# Side-chain swaps in a minibinder against a restriction endonuclease S subunit

The target was subunit S of a bacterial restriction endonuclease, possibly a single domain of that protein. Its site was largely helical, with hydrophobic side chains lying among charged and polar ones. All structures and binding outcomes described here were computed, and none was measured at the bench.

Target sequence: MEERKEYRIGELYNVQNGLSKGGEFFGTGYPFVSFKTVFNNYFLPVSILDLAETSEVDRIKYSVKRGDILITRTSETAEELGMSCVALSDMPNATYNGFCKRLRPCHNDIVLPEYIGYLFRSKAIRSIFNSLSSMTTRASLRNDDLLGIKLSLPTINEQKKVASILRTIDTKIELNRRINDNLKATAA

Starting binder, 66 residues: MSVEEQMEEFIELLSEDFGDAEFLIERAKRALEEYRKTGDEKKLRRDLLELRDDLIVFFIEGKEEE

Co-folded model of the target and the binder:
């Protein structure tokens, strides 16, 4: 048995819904993390090209910082609920889509963002999200269900070791979620 | 980088630093040998994606190969 400890997500993160705006507010302004960006990426891209007209209050309340997990909270299918995207750096002035939740870490000595990005996309964790969504006609992620999910985590040093190899492989070989989702079409 | 080169780098990276993932290394080598005989790039790409997913299971979930 590896040296792993169990935590509930709610012990490690605070949850918040994202920013909802009408379509007329998009296209100009400040960086805005779209639903599609969260859905398609294990890790937030270094550059956010989508823009939204946001107030300073919005940018403070709906901020995106290193370690934040952005998670889709709605989907048309059970297999697509709870798709995660982890920020590896602070994203100045960025906000995130209202159909996503933000999990902000409160114990950085227990969770490494680089490791968590792979964990939340793993088959085991995906299976848990799929189970939560099968109980409704429209898949929707409830806070109580999300915060109650148990994670089995190794030590922070082991997380660093594992994340280092996975990041190296993905960076050099360009193997990421986009490649897996494009089994019908190939992504380099 | 071609899929063949990607598989070669996968093997090299794992062989240098992570010999305890030897079953994945051997699977990758077999997939590459099969590709060199058949030329089936689509199958090699599928094999690589499956190996990468199984690497995540091995390191993230802590499970041995099934």
């Amino acid at each position: 048995m590896e040296e792993r400890k169990e935590y509930r997500i709610g012990e490690l993160y605070n949850v918040q819904n994202g920013l909802s705006k009408g379509g007329e507010f998009f296209g100009t302004g400040y960086p805005f993390v779209s639903f599609k960006t969260v859905f398609n990426n294990y890790f937030l891209p270094v550059s956010i090209l989508d823009l939204a007209e946001t107030s300073e209050v919005d940018r403070i309340k709906y901020s995106v910082k290193r370690g934040d997990i952005l998670i889709t909270r709605t989907s048309e299918t059970a297999e697509e609920l709870g798709m995660s995207c982890v920020a590896l750096s602070d994203m100045p002035n960025a906000t995130y889509n209202g159909f996503c939740k933000r999990l902000r870490p409160c114990h950085n000595d227990i969770v490494l963002p680089e490791y968590i990005g792979y964990l939340f996309r793993s088959k085991a964790i995906r299976s848990i999200f799929n189970s939560l969504s099968s109980m409704t006609t429209r898949a929707s992620l409830r806070n109580d269900d999300l915060l109650g999910i148990k994670l089995s985590l190794p030590t922070i040093n082991e997380q660093k070791k594992v994340a280092s190899i996975l990041r190296t492989i993905d960076t050099k070989i360009e193997l990421n979620r986009r490649i897996n989702d494009n089994l019908k079409a190939t992504a380099a | 980088m071609s899929v063949e080169e990607q598989m070669e780098e996968f093997i090299e990276l794992l062989s240098e630093d992570f010999g305890d993932a030897e079953f994945l290394i051997e699977r990758a080598k077999r997939a590459l040998e099969e590709y060199r005989k058949t030329g089936d790039e689509k199958k090699l790409r599928r094999d690589l994606l499956e190996l990468r997913d199984d690497l995540i299971v091995f390191f993230i979930e802590g499970k041995e190969e099934e």

The site comprised a helical stretch from E158 to N180, a patch from Y115 to A124, and the loop residues R4 and Y42. The binder approached it with its first and third helices and a loop. Below, R4, Y42 and all residues numbered above 66 belong to the target, and the rest to the binder. Each variant was made from, and compared with, the best design so far.

## 1. Q6R, F59M and E61I

In the binder's first helix, Q6 hydrogen-bonded to the backbone of target I173. In the third, F59 rested on V162, while E61 hydrogen-bonded to S122 and the backbone of K123 and A124. The predicted effect of the swaps was reduced target engagement. No reliable complex emerged. Isoleucine cannot make glutamate's side-chain hydrogen bonds, which may have contributed.

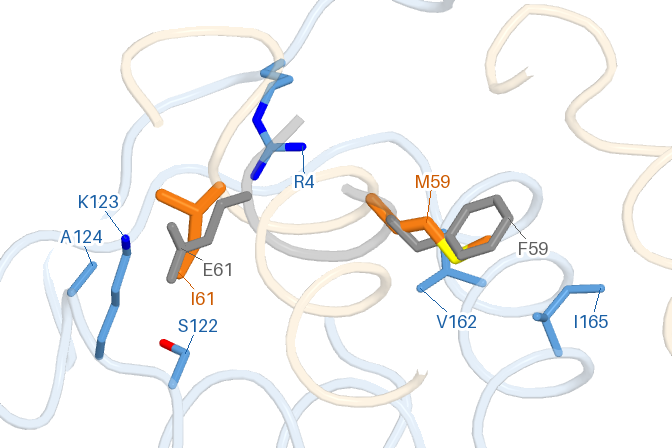
E61I and F59M near target S122, K123, A124 and V162, with old side chains gray, new ones orange and target residues blue. Throughout, dashed lines are the polar contacts of just the one model drawn; a bond that most other predictions lack is treated as absent in the text.

## 2. F18L and D53Q

The loop residue F18 lay against target K161 and I165, whereas D53, in the third helix, had no stable partner. When both swaps were introduced, the complex was predicted to be weaker. The binder could not be placed with confidence, perhaps because leucine offers less surface than an aromatic ring.

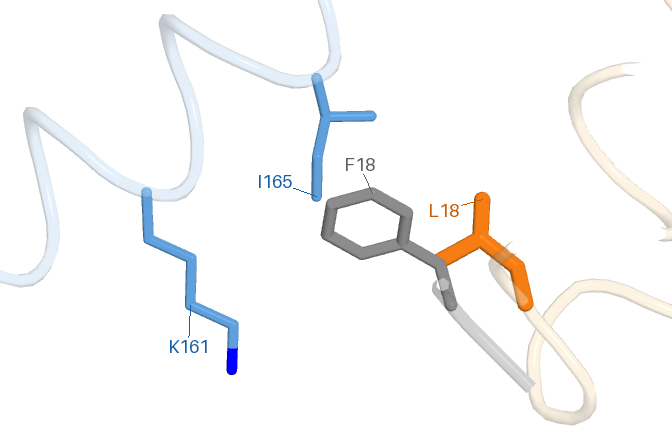
F18L beside target K161 and I165.

## 3. F18L and G62R

The same F18 swap was paired with one at loop residue G62, which grazed target R4. Following these changes, the target was expected to be bound less well than by the starting design. Placement was again uncertain. The shared F18L was the likelier cause, although arginine near R4 could also have been repelled.

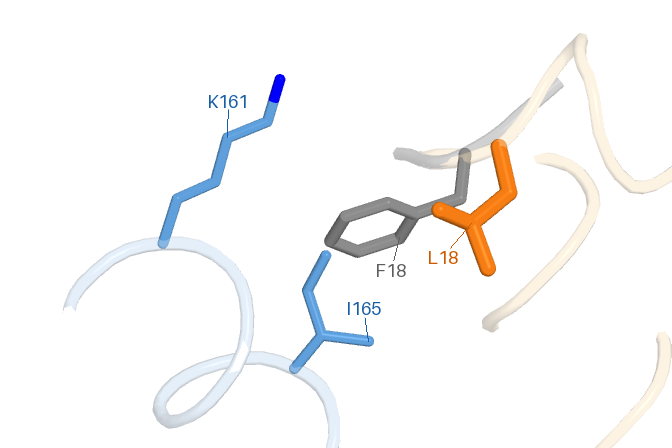
F18L with target K161 and I165.

## 4. Q6K and F59L

Q6 contacted target I173, and F59 contacted V162. This variant showed improved predicted binding and became the best design so far. K6 moved to K172, while L59 stayed on V162. The binder repositioned, bringing L48 onto I173 and R52 onto I169, although L55 left L166. The smaller leucine may have allowed this seating, but neither swap was isolated.

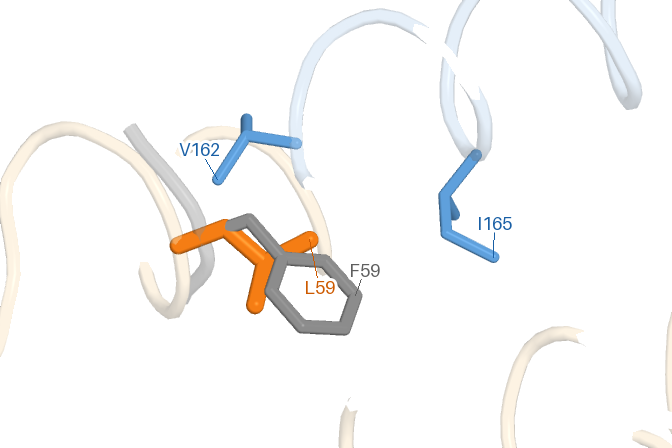
F59L beside target V162 and I165.

## 5. E9Q and R52I

E9, in the first helix, now formed a salt bridge with target K172. R52, in the third, formed one with D170 and leaned on I169. The predicted outcome was a loss of affinity. In a displaced complex, Q9 only brushed K172 and I52 met I173. Removing both charge pairs probably cost more than the new hydrophobic contact returned.

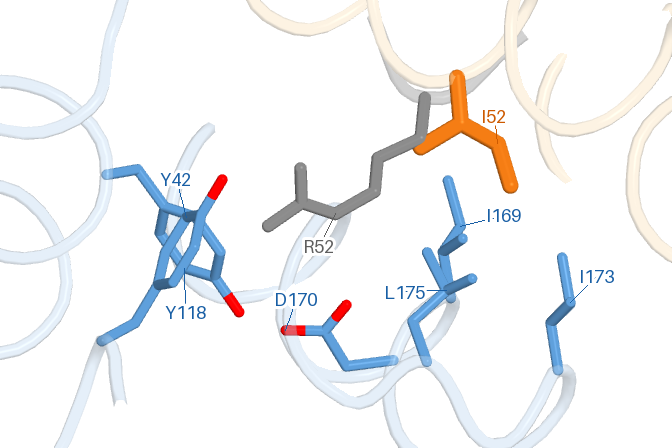
R52I among target I169, D170, I173 and L175.

## 6. L44G, L51A and R52N

Of these third-helix residues, L44 had no lasting target contact, L51 skimmed I169, and R52 paired with D170. In the computational screen, the swaps were predicted to weaken binding. N52 touched L175 without a salt bridge, G44 and A51 engaged nothing, and F18 slid off K161 and V162. Glycine may also have destabilized the helix.

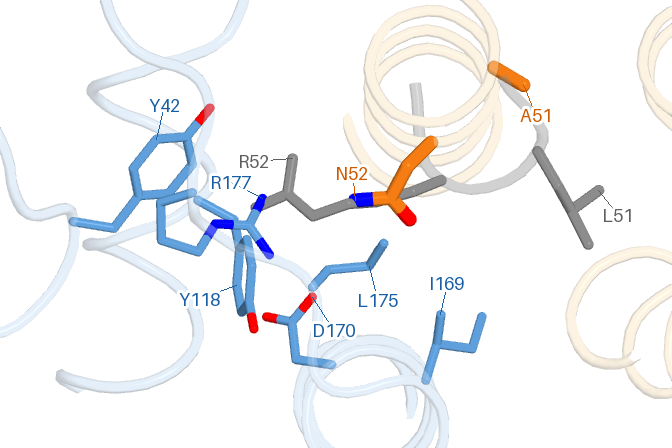
R52N and L51A near target I169, D170 and L175.

## 7. L14E and E61F

L14, in the first helix, covered target I165. E61 lay along S122 to A124, hydrogen-bonding to the K123 backbone. The modelled effect was poorer engagement. F61 reached L119 and A124 without that bond, E14 found no partner, and F10 left I169 as the binder moved. Each swap plausibly mismatched its surroundings, placing charge by a hydrophobic residue or a ring at a polar edge.

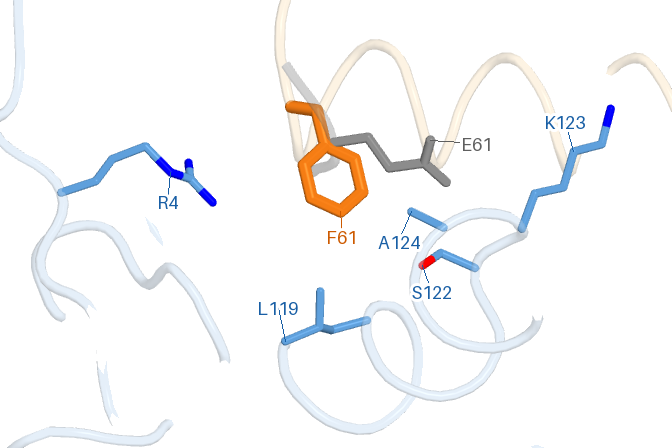
E61F near target L119, S122, K123 and A124.

## 8. E9Q and L51I

E9 was salt-bridged to target K172, and L51 lay at the fringe of I169. With these swaps, the computed complex was weaker. Q9 made only glancing contacts and I51 none that persisted, while a change in seating took I60 off V162. The lost charge pair or the branched isoleucine could have been responsible.

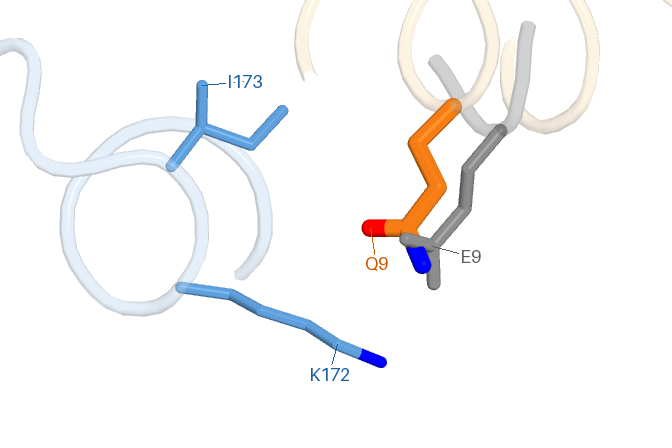
E9Q near target K172 and I173, with the old binder overlaid on the new pose.

## 9. K6Q, R45I and E61Q

K6 lay against target K172, third-helix R45 against L175, and E61 along S122 to A124. After the swaps, the target was predicted to be bound better than by the best design so far, and all three were carried forward. Q6 stayed at K172, I45 met N176, and Q61 kept S122 and A124 but lost the backbone bond. F10 gained I165 and R52 gained I173. Fuller hydrophobic coverage may explain the gain, as may less positive charge near K172.

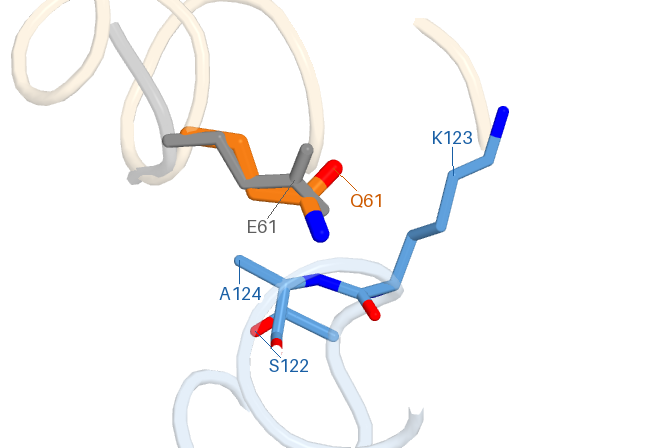
E61Q beside target S122, K123 and A124.

## 10. E9W, Q61D and E64W

E9 now scarcely reached target K172, Q61 touched S122 and A124, and loop residue E64 had no regular partner. The variant showed reduced binding in the prediction. W9 spread over T168, I169 and K172, but the shorter D61 hardly reached its partners and W64 found none. F10 and L14 left I165, suggesting that the added bulk displaced useful contacts.

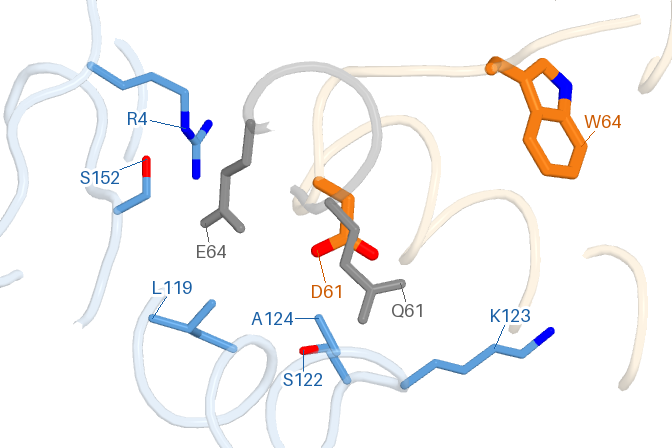
Q61D and E64W near target R4, S122, K123 and A124.

## 11. L13F and L49A

L13, in the first helix, sat on target I165 and T168, and L49, in the third, on I173. The predicted outcome was a large loss of affinity. F13 added I169, but A49 lost its contact, and the repositioned binder withdrew F10 and L14 from I165. The ring may have crowded its neighbors, while alanine was probably too short for I173.

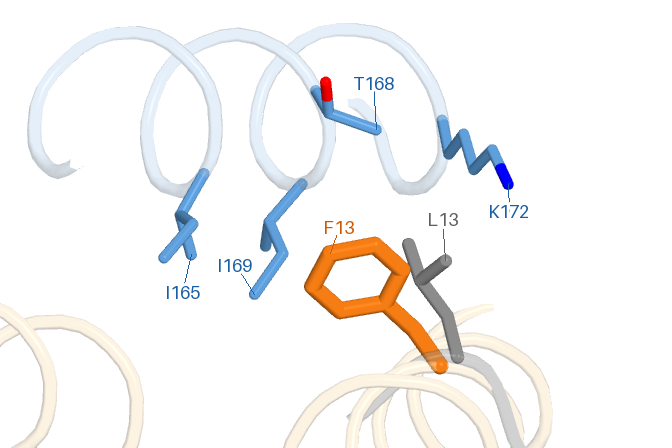
L13F near target I165, T168 and I169, with the old binder overlaid on the new pose.

## 12. Q6K and F18A

Q6 touched target K172, and F18 spanned K161, V162 and I165. The screen predicted that these swaps would weaken binding. K6 hydrogen-bonded to the I173 backbone, but A18 held nothing, and F10, L13 and L14 all left I165. As with F18L, this suggested that the ring helped anchor this end of the interface.

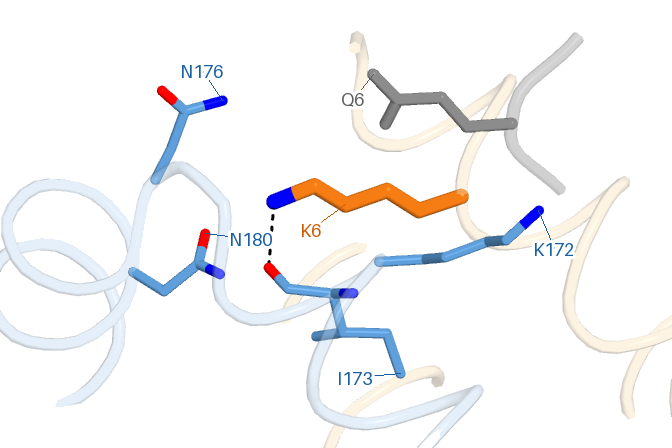
Q6K near target K172 and I173, with the old binder overlaid on the new pose.

## 13. E9R, L13V and Q61I

E9 lay just within reach of target K172, L13 touched I165 and T168, and Q61 touched S122 and A124. The computed effect was sharply reduced engagement. R9 placed positive charge beside K172, V13 moved to T168, I169 and K172, and I61 retained only A124. Repulsion and poorer coverage of I165, which F10 and L14 also left, were plausible causes.

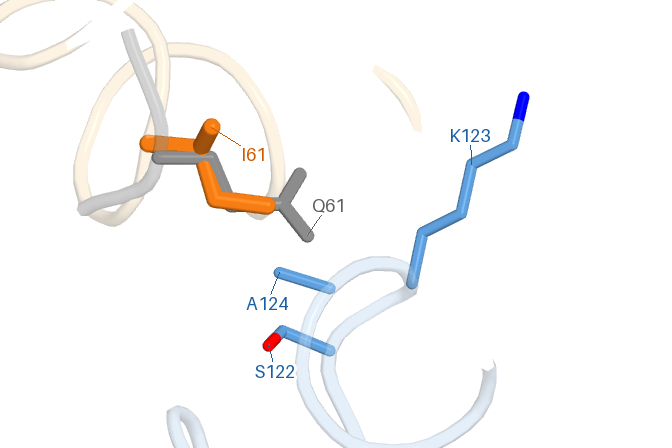
Q61I beside target S122, K123 and A124.

## 14. L48T and I60L

In the third helix, L48 bridged target I169 and I173, while I60 nestled among Y115, Y118, L119, V162 and L166. When the swaps were introduced, the predicted complex was much weaker. No dependable arrangement was found. Threonine is smaller and more polar than leucine, and leucine branches differently from isoleucine, so either hydrophobic fit could have suffered.

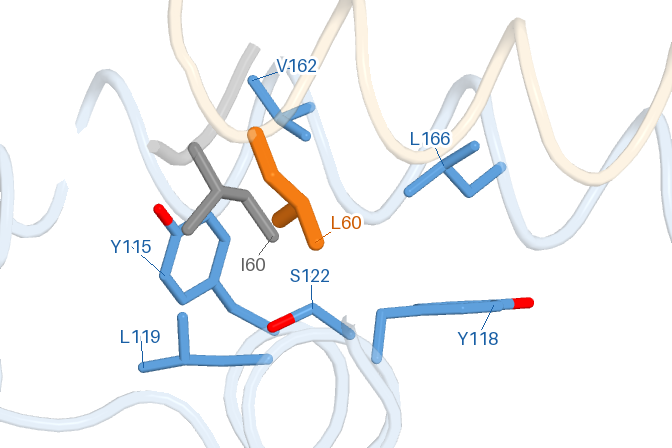
I60L among target Y115, Y118, L119, V162 and L166.

## 15. F23I and Q61E

F23, in the second helix, made no sustained target contact, and Q61 touched S122 and A124. Following the swaps, the target was expected to be bound more tightly, and both were retained. I23 remained off the interface, while E61 regained hydrogen bonds to the K123 and A124 backbone. A carboxylate suits backbone amides, although glutamine had also featured in a gain and F23I may have helped indirectly.

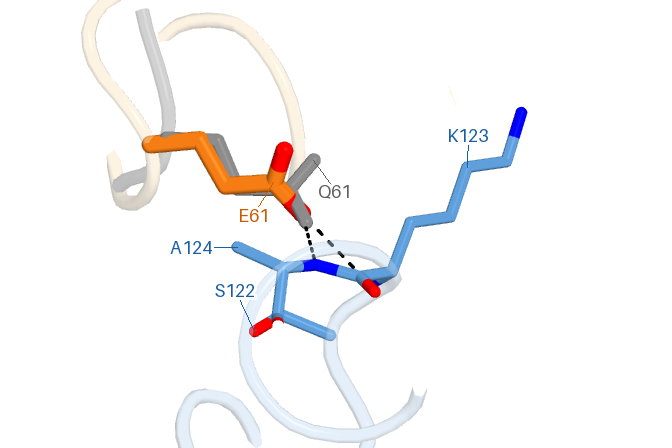
Q61E beside target S122, K123 and A124.

## 16. L13P, I60P and E61D

L13 touched target I165, I60 filled the hydrophobic patch and hydrogen-bonded through its backbone to target R4, and E61 held the K123 and A124 backbone. This variant showed greatly reduced predicted binding. Its placement was unreliable. The prolines probably disrupted both contacting helices, obscuring any effect of the shorter aspartate.

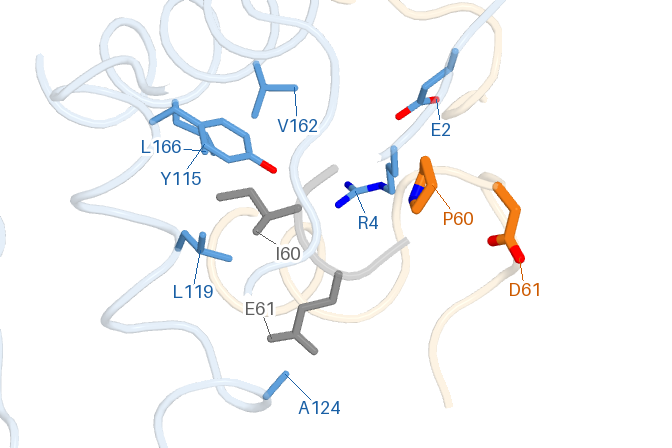
I60P and E61D near target R4, Y115, L119 and A124, with the variant overlaid on the earlier design's pose.

## 17. L49Q and E65V

L49 rested on target I173, and loop residue E65 had no consistent partner. The predicted outcome was a gain of affinity, making this the best design so far. Q49 still touched I173, and V65 stayed off the interface. These contacts did not explain the improvement.

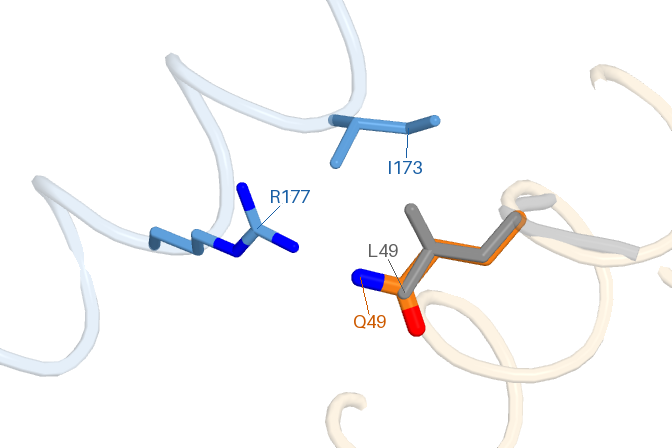
L49Q near target I173 and R177.

## 18. Q6K and Y35F

Q6 lay against target K172, while Y35, in the second helix, had no steady partner. In the screen, the pair was predicted to weaken binding. K6 touched K172 and L175, F35 remained unengaged, and E61 lost contact with K123 but gained a bond to the A124 backbone. Lysine had appeared in both a gain and losses, so repulsion from K172 was at most a partial explanation.

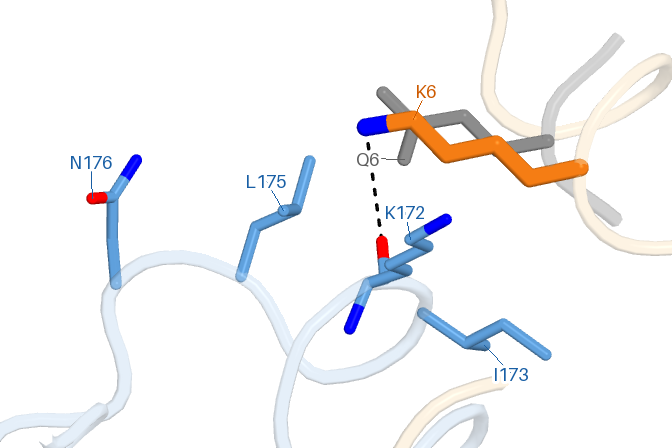
Q6K near target K172 and L175.

## The best design and the target's preferences

Variant 17 was the best overall, with a confidently modelled interface and predicted binding far better than at the start. Its net swaps were F23I, R45I, L49Q, F59L and E65V.

Final binder: MSVEEQMEEFIELLSEDFGDAEILIERAKRALEEYRKTGDEKKLIRDLQELRDDLIVFLIEGKEVE

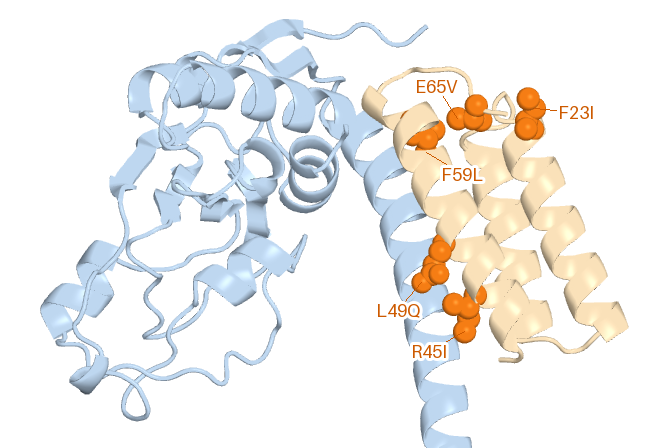
The final complex, with the target pale blue, the binder pale orange and side chains that differ from the start as orange spheres.

Because swaps always came in groups, preferences at single positions remain inferences. The predictions favored continuous hydrophobic coverage of the target's long helical stretch. Binder F10, L13 and L14 gathered on I165, with an aromatic ring at position 18 over K161, V162 and I165. Aliphatic residues at 48, 51, 55, 56 and 59 covered I173, I169, L166 and V162, and isoleucine at 60 occupied the patch formed by Y115, Y118, L119, V162 and L166.

Around this core, the predictions favored arginine at 52 to pair with target D170, and glutamate at 61 to meet the K123 backbone, with glutamine tolerated there. The best design also placed Q6 at K172, I45 at N176 and Q49 at I173. The predictions disfavored variants that shrank F18, resized L13, replaced R52 or I60, put a hydrophobic or shorter residue at 61, put arginine at 9, or introduced proline into the contacting helices. New contacts were generally a poor exchange when they came with the first helix slipping off I165.